Mutating a minibinder against phosphinothricin acetyltransferase

The target is bacterial phosphinothricin acetyltransferase, with the sequence: MIRPAEPADLAAVAAIYAHYVTETVITFEETPPSVADWQSKELPVFLVAEIDGEIAGYAYVSQYRPKPAYRFTGENSIYLAPGRTGQGLGSALLDALLTECRKTELRQLVAVIADSGNDASVTLHRRFGFEQVGRLRNVGFKHGRWIDTTLMQLPL

The starting minibinder is: SAFEDLLEVLEKFSSEDLETIIDLLEEVLEEGEPTVKAYKFEETGSAAYMAYDPERDLLYMAVRYEDIYKPAKLDREEIKEVAEFAKEVVESR

The two are predicted to dock like this:
Amino acid sequence: MIRPAEPADLAAVAAIYAHYVTETVITFEETPPSVADWQSKELPVFLVAEIDGEIAGYAYVSQYRPKPAYRFTGENSIYLAPGRTGQGLGSALLDALLTECRKTELRQLVAVIADSGNDASVTLHRRFGFEQVGRLRNVGFKHGRWIDTTLMQLPL
Amino acid sequence: SAFEDLLEVLEKFSSEDLETIIDLLEEVLEEGEPTVKAYKFEETGSAAYMAYDPERDLLYMAVRYEDIYKPAKLDREEIKEVAEFAKEVVESR
Repeated sequence: MIRPAEPADLAAVAAIYAHYVTETVITFEETPPSVADWQSKELPVFLVAEIDGEIAGYAYVSQYRPKPAYRFTGENSIYLAPGRTGQGLGSALLDALLTECRKTELRQLVAVIADSGNDASVTLHRRFGFEQVGRLRNVGFKHGRWIDTTLMQLPL
Repeated sequence: SAFEDLLEVLEKFSSEDLETIIDLLEEVLEEGEPTVKAYKFEETGSAAYMAYDPERDLLYMAVRYEDIYKPAKLDREEIKEVAEFAKEVVESR
């Protein structure tokens, strides 16, 4: 079941994100945000996937960059609980996210995808109509290596 | 249950890793602050992730052993029970 995130979900969201912060390069965050940090976010769209009472993943959109002229451009993010990948959940979350984003005043979405050696996120976004608009080389440094980002964009 | 599945995975952790997890759980009980604790044990590769929601007095805890990842939501009593279980496992070895 995909639904809007509620305050009670944020501990699960924080713990899922902490896994990716600690064990992967797919986020450039290095210190896991707290539950309070998640509570303080103002996200136009924030969805969770719940399976059998457990949070299996989440997706949200934030402002792409802080300068006010960007206020109609969102950056979308999708994270699955470890062990829930490869089951169509990412497609379900992205589909629901786009449906909700089209109800907002956002005009553009940008996905910023770290090169983890796995192209599943790029493939997923392309399937939903995102187009690659650039690649930034060696813009991140994490776990002892330089990481590229792929920029993908979808008009709403 | 999610609680029983979490304990089953914890039982597989090394004594050293369990001792660290016990300390982390006791810190949650003492401090009560909205913190995230994330620990990947470099020698064994096991991991634990904890996010505490003080407003709801609820800990979301996930443990990973090899490719097995098990999360559970724990109230204050259950946090104590997990810590006691981990202590008993260490003491039995």

All structures and outcomes here are computed predictions, and none has been checked by experiment.

The first design is the mutant p.Ala38Gly, and its predicted target binding is preserved. Ala38, on the binder's first strand, only grazes target Ala18, Thr22 and Pro32, and glycine keeps a faint touch on Thr22. The methyl group seems to contribute little. With no clear gain, the starting design remains the parent sequence.

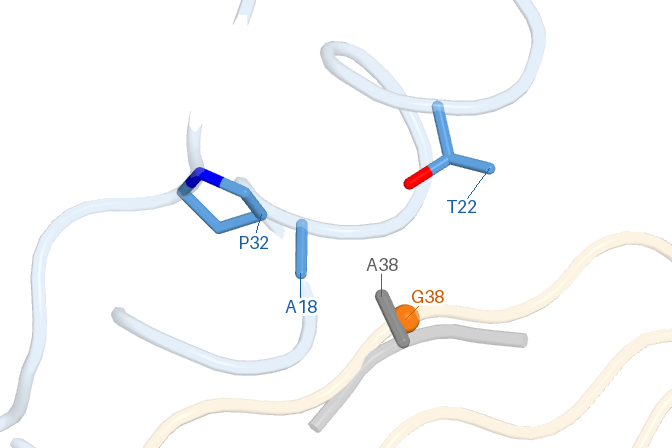
Close-up of p.Ala38Gly near target Ala18, Thr22 and Pro32, with the old side chain gray, the new one orange and the target's residues blue. Here and below, any dashes link polar atoms that lie close in one sampled model; the discussion ignores those that don't recur across predictions.

Taken together, p.Pro34Asp + p.Lys73Gln are predicted to favor binding. In a binder loop, Pro34 rests against target Ala36. Aspartate adds packing on target Val35 and hydrogen bonds to target Ser34 and the backbone of Val35 and Ala36, as suits a carboxylate near the start of a helix. Binder position 73 just brushes target Gly53 either way. The loop is the likelier source of the gain, though neither mutation is isolated. Both enter the parent sequence.

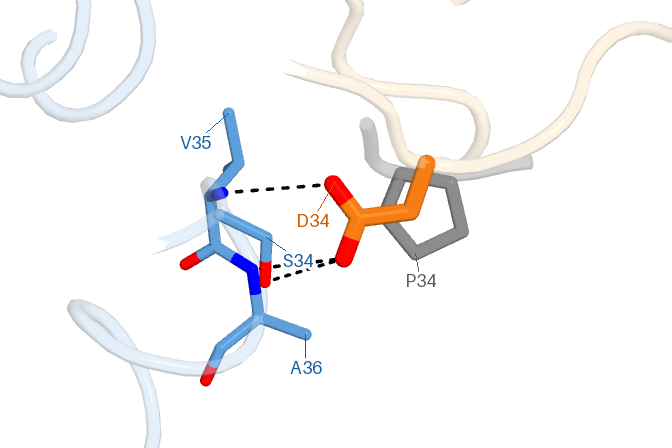
Close-up of p.Pro34Asp with target Ser34, Val35 and Ala36.

With p.Ala62Ile, predicted binding improves greatly over the parent sequence. Ala62, on the binder's third strand, has no steady contact, whereas isoleucine reaches Ala15 and Ile16 on a target helix. Binder Tyr69 also gains packing on target His19. The larger hydrophobic side chain probably fills a gap over this nonpolar patch, and the mutation is carried forward.

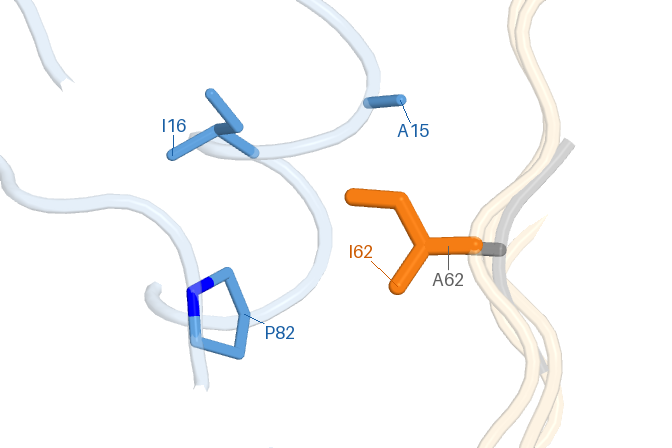
Close-up of p.Ala62Ile with target Ala15, Ile16 and Pro82.

For the mutant p.Leu58Ile + p.Arg64Asn, modelled binding is enhanced. Both sit on the binder's third strand, where Ile58 gains only a light touch on target Ala8. Asn64 gives up the arginine's salt bridge to target Glu23, but binder Lys40 now forms one there. Perhaps one positive partner is enough for that glutamate, although the contacts do not clearly explain the gain. Both mutations join the parent sequence.

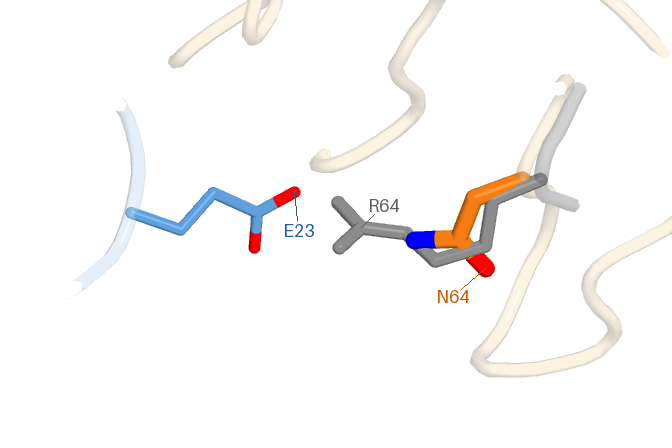
Close-up of p.Arg64Asn with target Glu23.

On its own, p.Leu24Ile appears binding-neutral in the prediction. The position lies in the binder's second helix, and neither residue makes steady contact with the target. A conservative swap away from the interface has little to offer, and Leu24 stays.

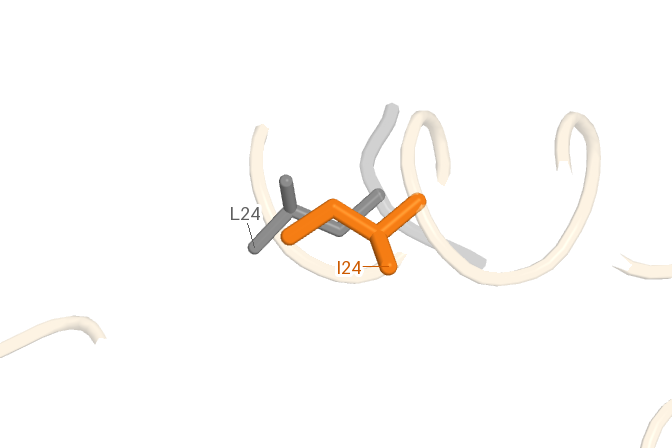
Close-up of p.Leu24Ile, with no target residue near enough to be drawn.

With p.Ala38Phe + p.Ala51Val, predicted binding deteriorates sharply. Phe38 presses on target Thr22, which alanine only grazed, and binder Tyr49 gains a hydrogen bond to Thr22 while losing its packing on target Glu23. On the binder's second strand, Val51 meets the same target residues as Ala51: Ala11, Ala14 and Ala15. Extra bulk at either site may crowd the sheet against the helix. The pair is dropped.

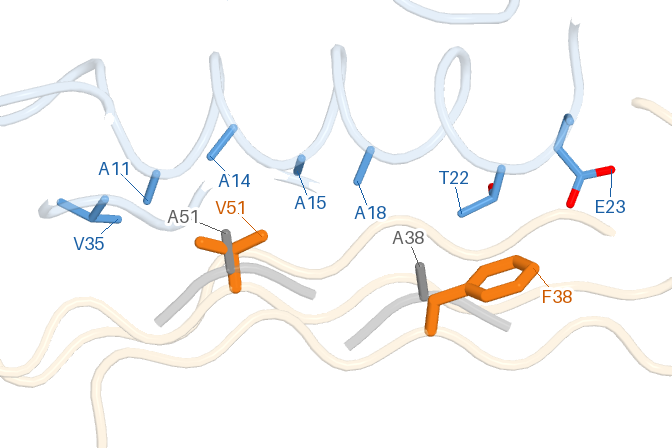
Close-up of p.Ala38Phe + p.Ala51Val with target residues including Ala11, Ala14, Ala15 and Thr22.

The mutant p.Val36Glu shows greatly diminished binding in the model. Val36, on the binder's first strand, packs against Pro32 in a target loop, while glutamate lies against target Ser34 instead. Trading a nonpolar contact with a proline ring for a charge that finds no salt bridge plausibly explains the loss. Valine is retained.

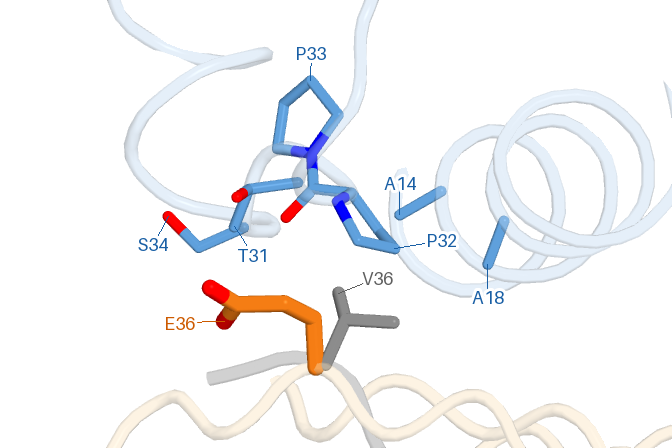
Close-up of p.Val36Glu with target residues including Pro32, Pro33 and Ser34.

By itself, p.Tyr60Ala is predicted to be about neutral for binding. Tyr60, on the binder's third strand, covers target Ala11, Ala12 and Ala15, and alanine still reaches the first two. Elsewhere, binder Ala2 and Ala38 gain packing on target Glu54 and Thr22, while binder Tyr49 trades packing on Thr22 for a hydrogen bond to target His19. These adjustments may offset the missing ring. The parent sequence keeps Tyr60.

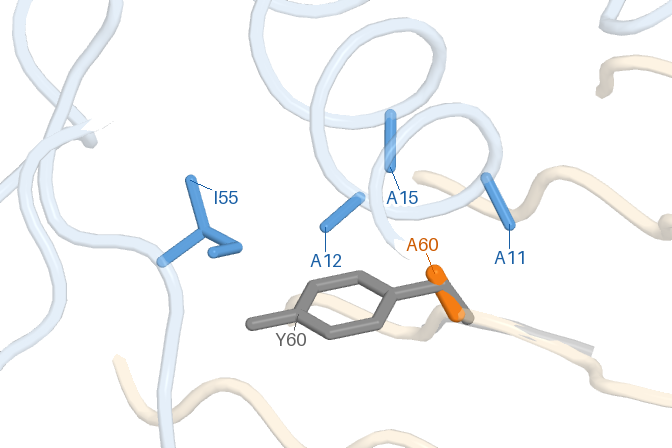
Close-up of p.Tyr60Ala with target Ala11, Ala12, Ala15 and Ile55.

With p.Ala38Gly + p.Glu55Lys, computed binding stays about level with the parent sequence. Gly38 again only skims target Thr22, and binder Val36 picks up target Ala14. Position 55, in a binder loop, has no steady contact with either charge, which may be why the reversal is tolerated. Neither mutation is kept.

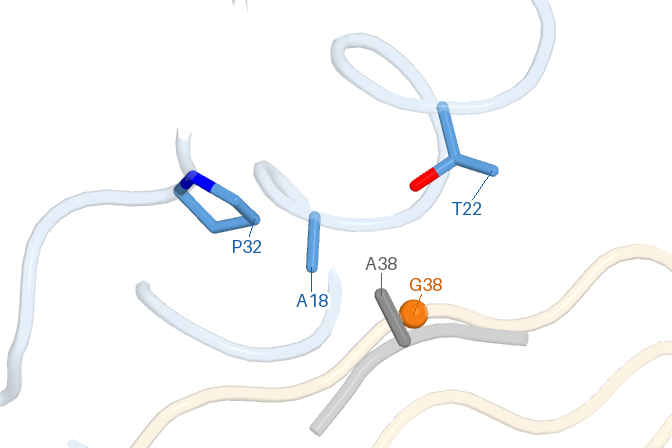
Close-up of p.Ala38Gly in this double mutant, with target Ala18, Thr22 and Pro32.

For the mutant p.Val36Lys, predicted binding is diminished. The binder loses valine's packing on target Pro32, and lysine finds no steady contact to replace it. Since both charges fare poorly here, the position seems to need a compact nonpolar side chain. Val36 stays.

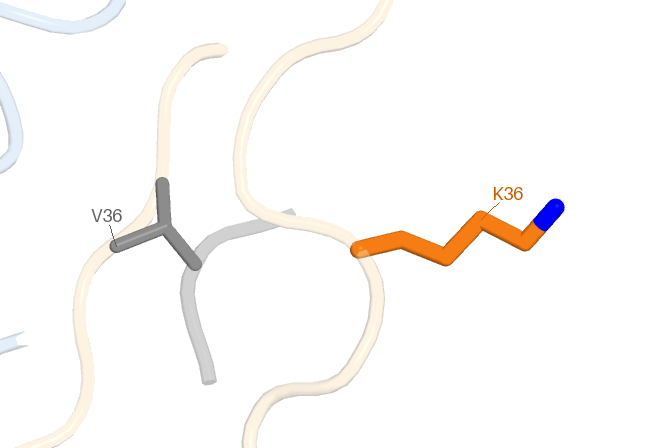
Close-up of p.Val36Lys, with the old binder laid onto the new pose and no target residue close enough to draw.

In combination, p.Lys40Glu + p.Ala51Gln are predicted to disfavor binding strongly. The model cannot place this binder with confidence, so its contacts are unknown. In the parent sequence, first-strand Lys40 pairs with target Glu23, and Ala51 nestles against target Ala11, Ala14 and Ala15. Glutamate could repel Glu23, and glutamine could be too large and polar for the alanine patch. Either might be responsible, and both are discarded.

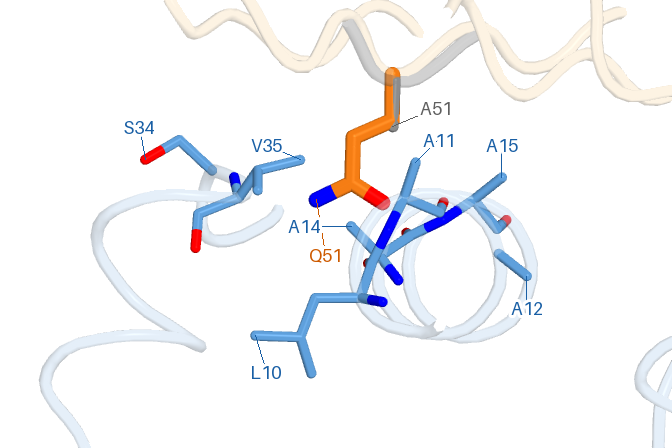
Close-up of p.Ala51Gln, with the variant laid onto the earlier design's pose, near target residues including Ala11, Ala14 and Ala15.

With p.Tyr49Phe + p.Gln73Glu, modelled binding deteriorates. Tyr49, on the binder's second strand, lies across target Ala18, His19, Thr22 and Glu23 and hydrogen bonds to Glu23. Phenylalanine keeps the packing but has no hydroxyl for the bond. Binder position 73 only brushes target Ala8 before and after, so the hydroxyl is the likelier cause, though the added charge may matter too. The parent sequence stands.

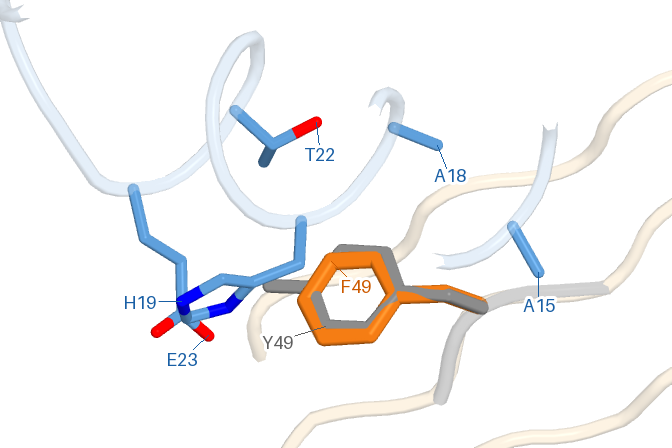
Close-up of p.Tyr49Phe with target Ala15, Ala18, His19, Thr22 and Glu23.

The mutant p.Asp34Asn + p.Ala38Glu has greatly diminished predicted binding. In the current parent sequence, Asp34 simply packs on target Ala36. Asn34 adds packing on target Val35 and hydrogen bonds to target Ser34 and the backbone of Val35 and Ala36. Glu38 pushes against target Thr22 and Pro32. More contacts evidently need not help: a partly buried charge at 38 could be costly, as could losing the charge at 34. Neither mutation is adopted.

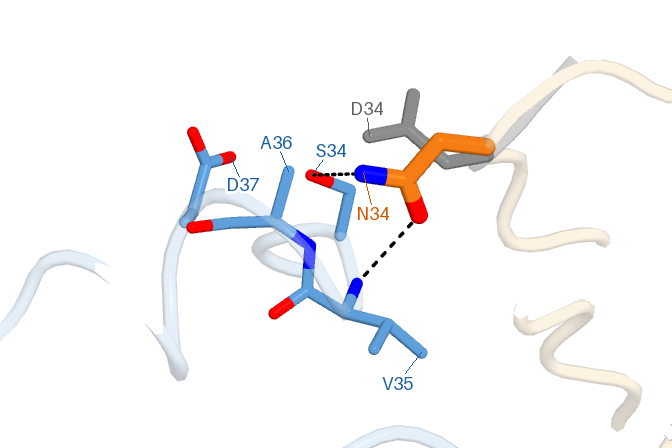
Close-up of p.Asp34Asn with target Ser34, Val35, Ala36 and Asp37.

As a pair, p.Tyr49Asn + p.Gln73Glu appear to disfavor binding in the model. Asn49 keeps only the packing on target His19 and loses the hydrogen bond to target Glu23, while Glu73 still just grazes target Ala8. Other contacts shuffle, with binder Arg56 leaving target Pro7 and binder Tyr60 leaving target Ala15. Asparagine is probably too short to do the tyrosine's job, and the pair is set aside.

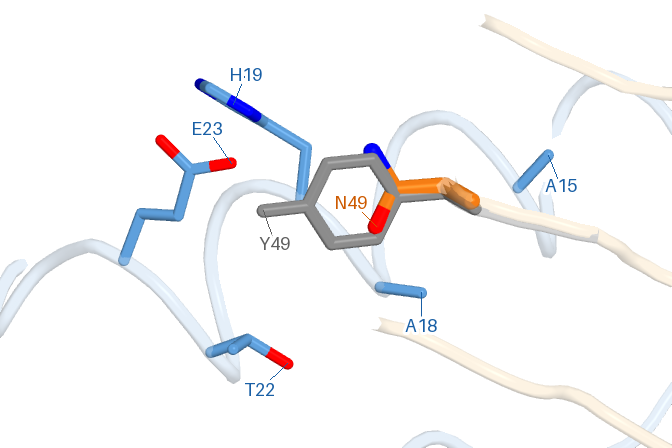
Close-up of p.Tyr49Asn with target Ala15, Ala18, His19, Thr22 and Glu23.

With p.Tyr49Phe + p.Arg56Asn, predicted binding falls below that of the parent sequence. Phe49 lacks the hydrogen bond to target Glu23 and here also loses target Thr22. In a binder loop, Arg56 packs on target Pro7 and Ala8, which the shorter asparagine scarcely reaches. Both sites give something up, so this design cannot apportion the cost. It is not kept.

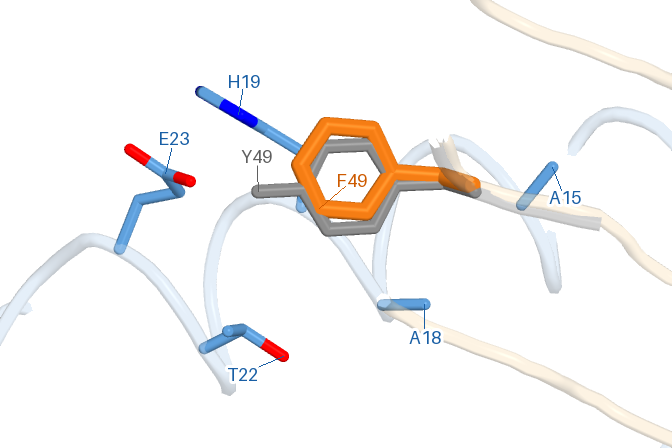
Close-up of p.Tyr49Phe from the design with p.Arg56Asn, showing target Ala18, His19, Thr22 and Glu23.

For the mutant p.Lys40Tyr + p.Arg56Asn, computed binding is preserved. Tyr40 packs on target Glu23 without the salt bridge, and Asn56 again loosens the contact with target Pro7 and Ala8, while binder Ile58 settles onto target Ala8 and Ala11. Neither positive charge seems essential, which points toward Phe49 as the trouble in the previous design. The parent sequence is unchanged.

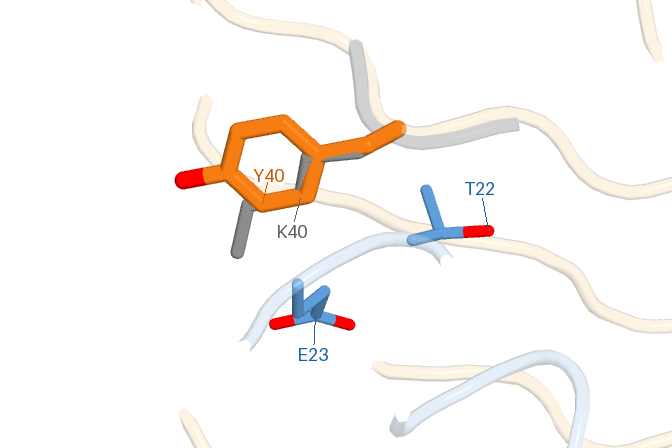
Close-up of p.Lys40Tyr with target Thr22 and Glu23.

Together, p.Tyr49Phe + p.Tyr69His are predicted to disfavor binding. Phe49 once more keeps its packing but cannot hydrogen bond to target Glu23. On the binder's fourth strand, Tyr69 spans target His19 and Pro82, whereas the smaller histidine reaches only Pro82. The recurring decline with Phe49 suggests that the hydroxyl matters, although it is never removed alone. Both tyrosines stay.

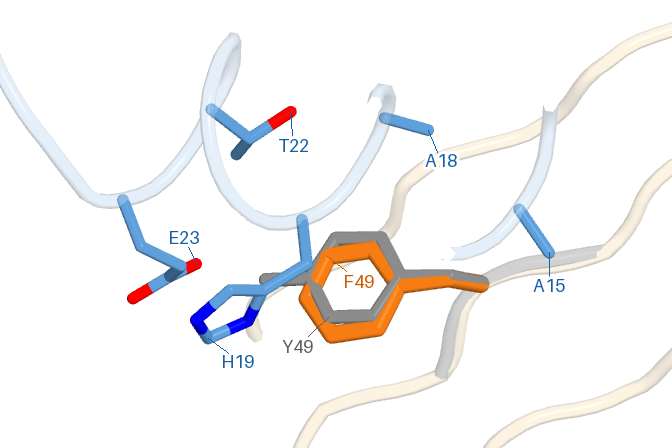
Close-up of p.Tyr49Phe from the design with p.Tyr69His, showing target Ala18, His19, Thr22 and Glu23.

With p.Lys40Arg + p.Asp53Ile, predicted binding deteriorates. Arg40 keeps the salt bridge to target Glu23. On the binder's second strand, Asp53 packs on target Val35, and isoleucine extends this to target Leu10 and Ala11. Binder Glu55 and Tyr49 gain hydrogen bonds to target Gln39 and His19, but Tyr49 slips off target Thr22 and binder Tyr60 off target Ala15. The sheet may sit less well, though the contacts give no clear explanation. The pair is not adopted.

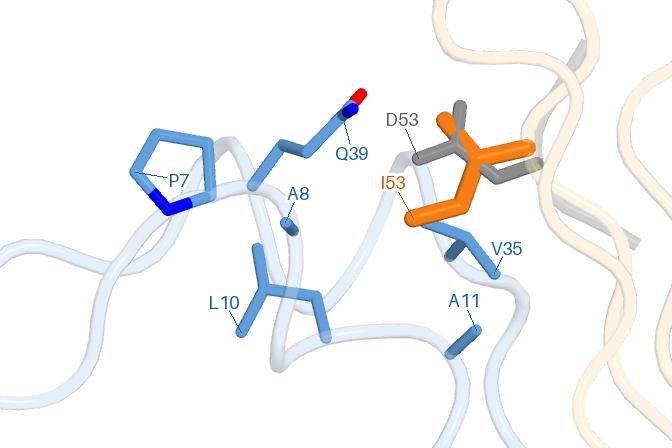
Close-up of p.Asp53Ile with target residues including Leu10, Ala11, Val35 and Gln39.

The best design overall carries p.Pro34Asp + p.Leu58Ile + p.Ala62Ile + p.Arg64Asn + p.Lys73Gln. Its interface is modelled with confidence, and it is predicted to bind far better than the starting design.

Its sequence is: SAFEDLLEVLEKFSSEDLETIIDLLEEVLEEGEDTVKAYKFEETGSAAYMAYDPERDILYMIVNYEDIYKPAQLDREEIKEVAEFAKEVVESR

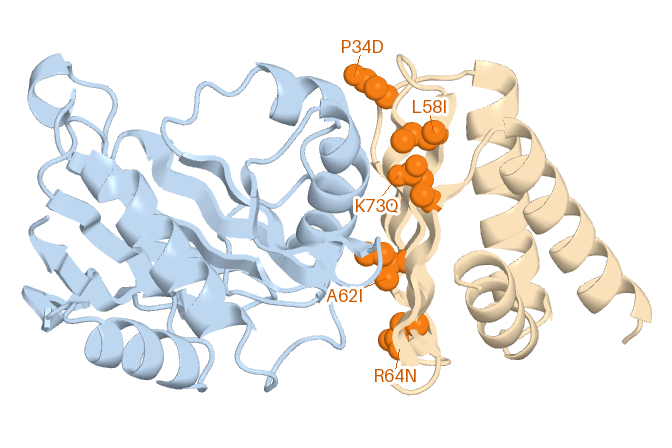
The whole final complex, with the target pale blue, the binder pale orange and the side chains that differ from the start as orange spheres.

For this target, the predictions favor a binder sheet lying closely over the alanine-rich helix, with side chains sized to the available space. The clearest gain comes from a branched hydrophobic residue at binder position 62, reaching target Ala15 and Ile16. Binder position 36 does best with nonpolar valine against target Pro32, and position 49 with tyrosine, which both covers the helix and hydrogen bonds to target Glu23. Aspartate at binder position 34, beside target Ala36, and Tyr69, across target His19 and Pro82, belong to the favored design, though neither is tested alone.

The predictions also favor small residues at binder positions 38 and 51, with the caveat that larger ones appear only in double mutants. Binder Lys40 suits target Glu23, but its salt bridge seems replaceable, as do the long side chain of Arg56 and the ring of Tyr60. The changes to avoid are a charge at binder position 36 and, less certainly, bulk at 38 or 51, loss of the Tyr49 hydroxyl, and an acidic residue at 40 facing target Glu23.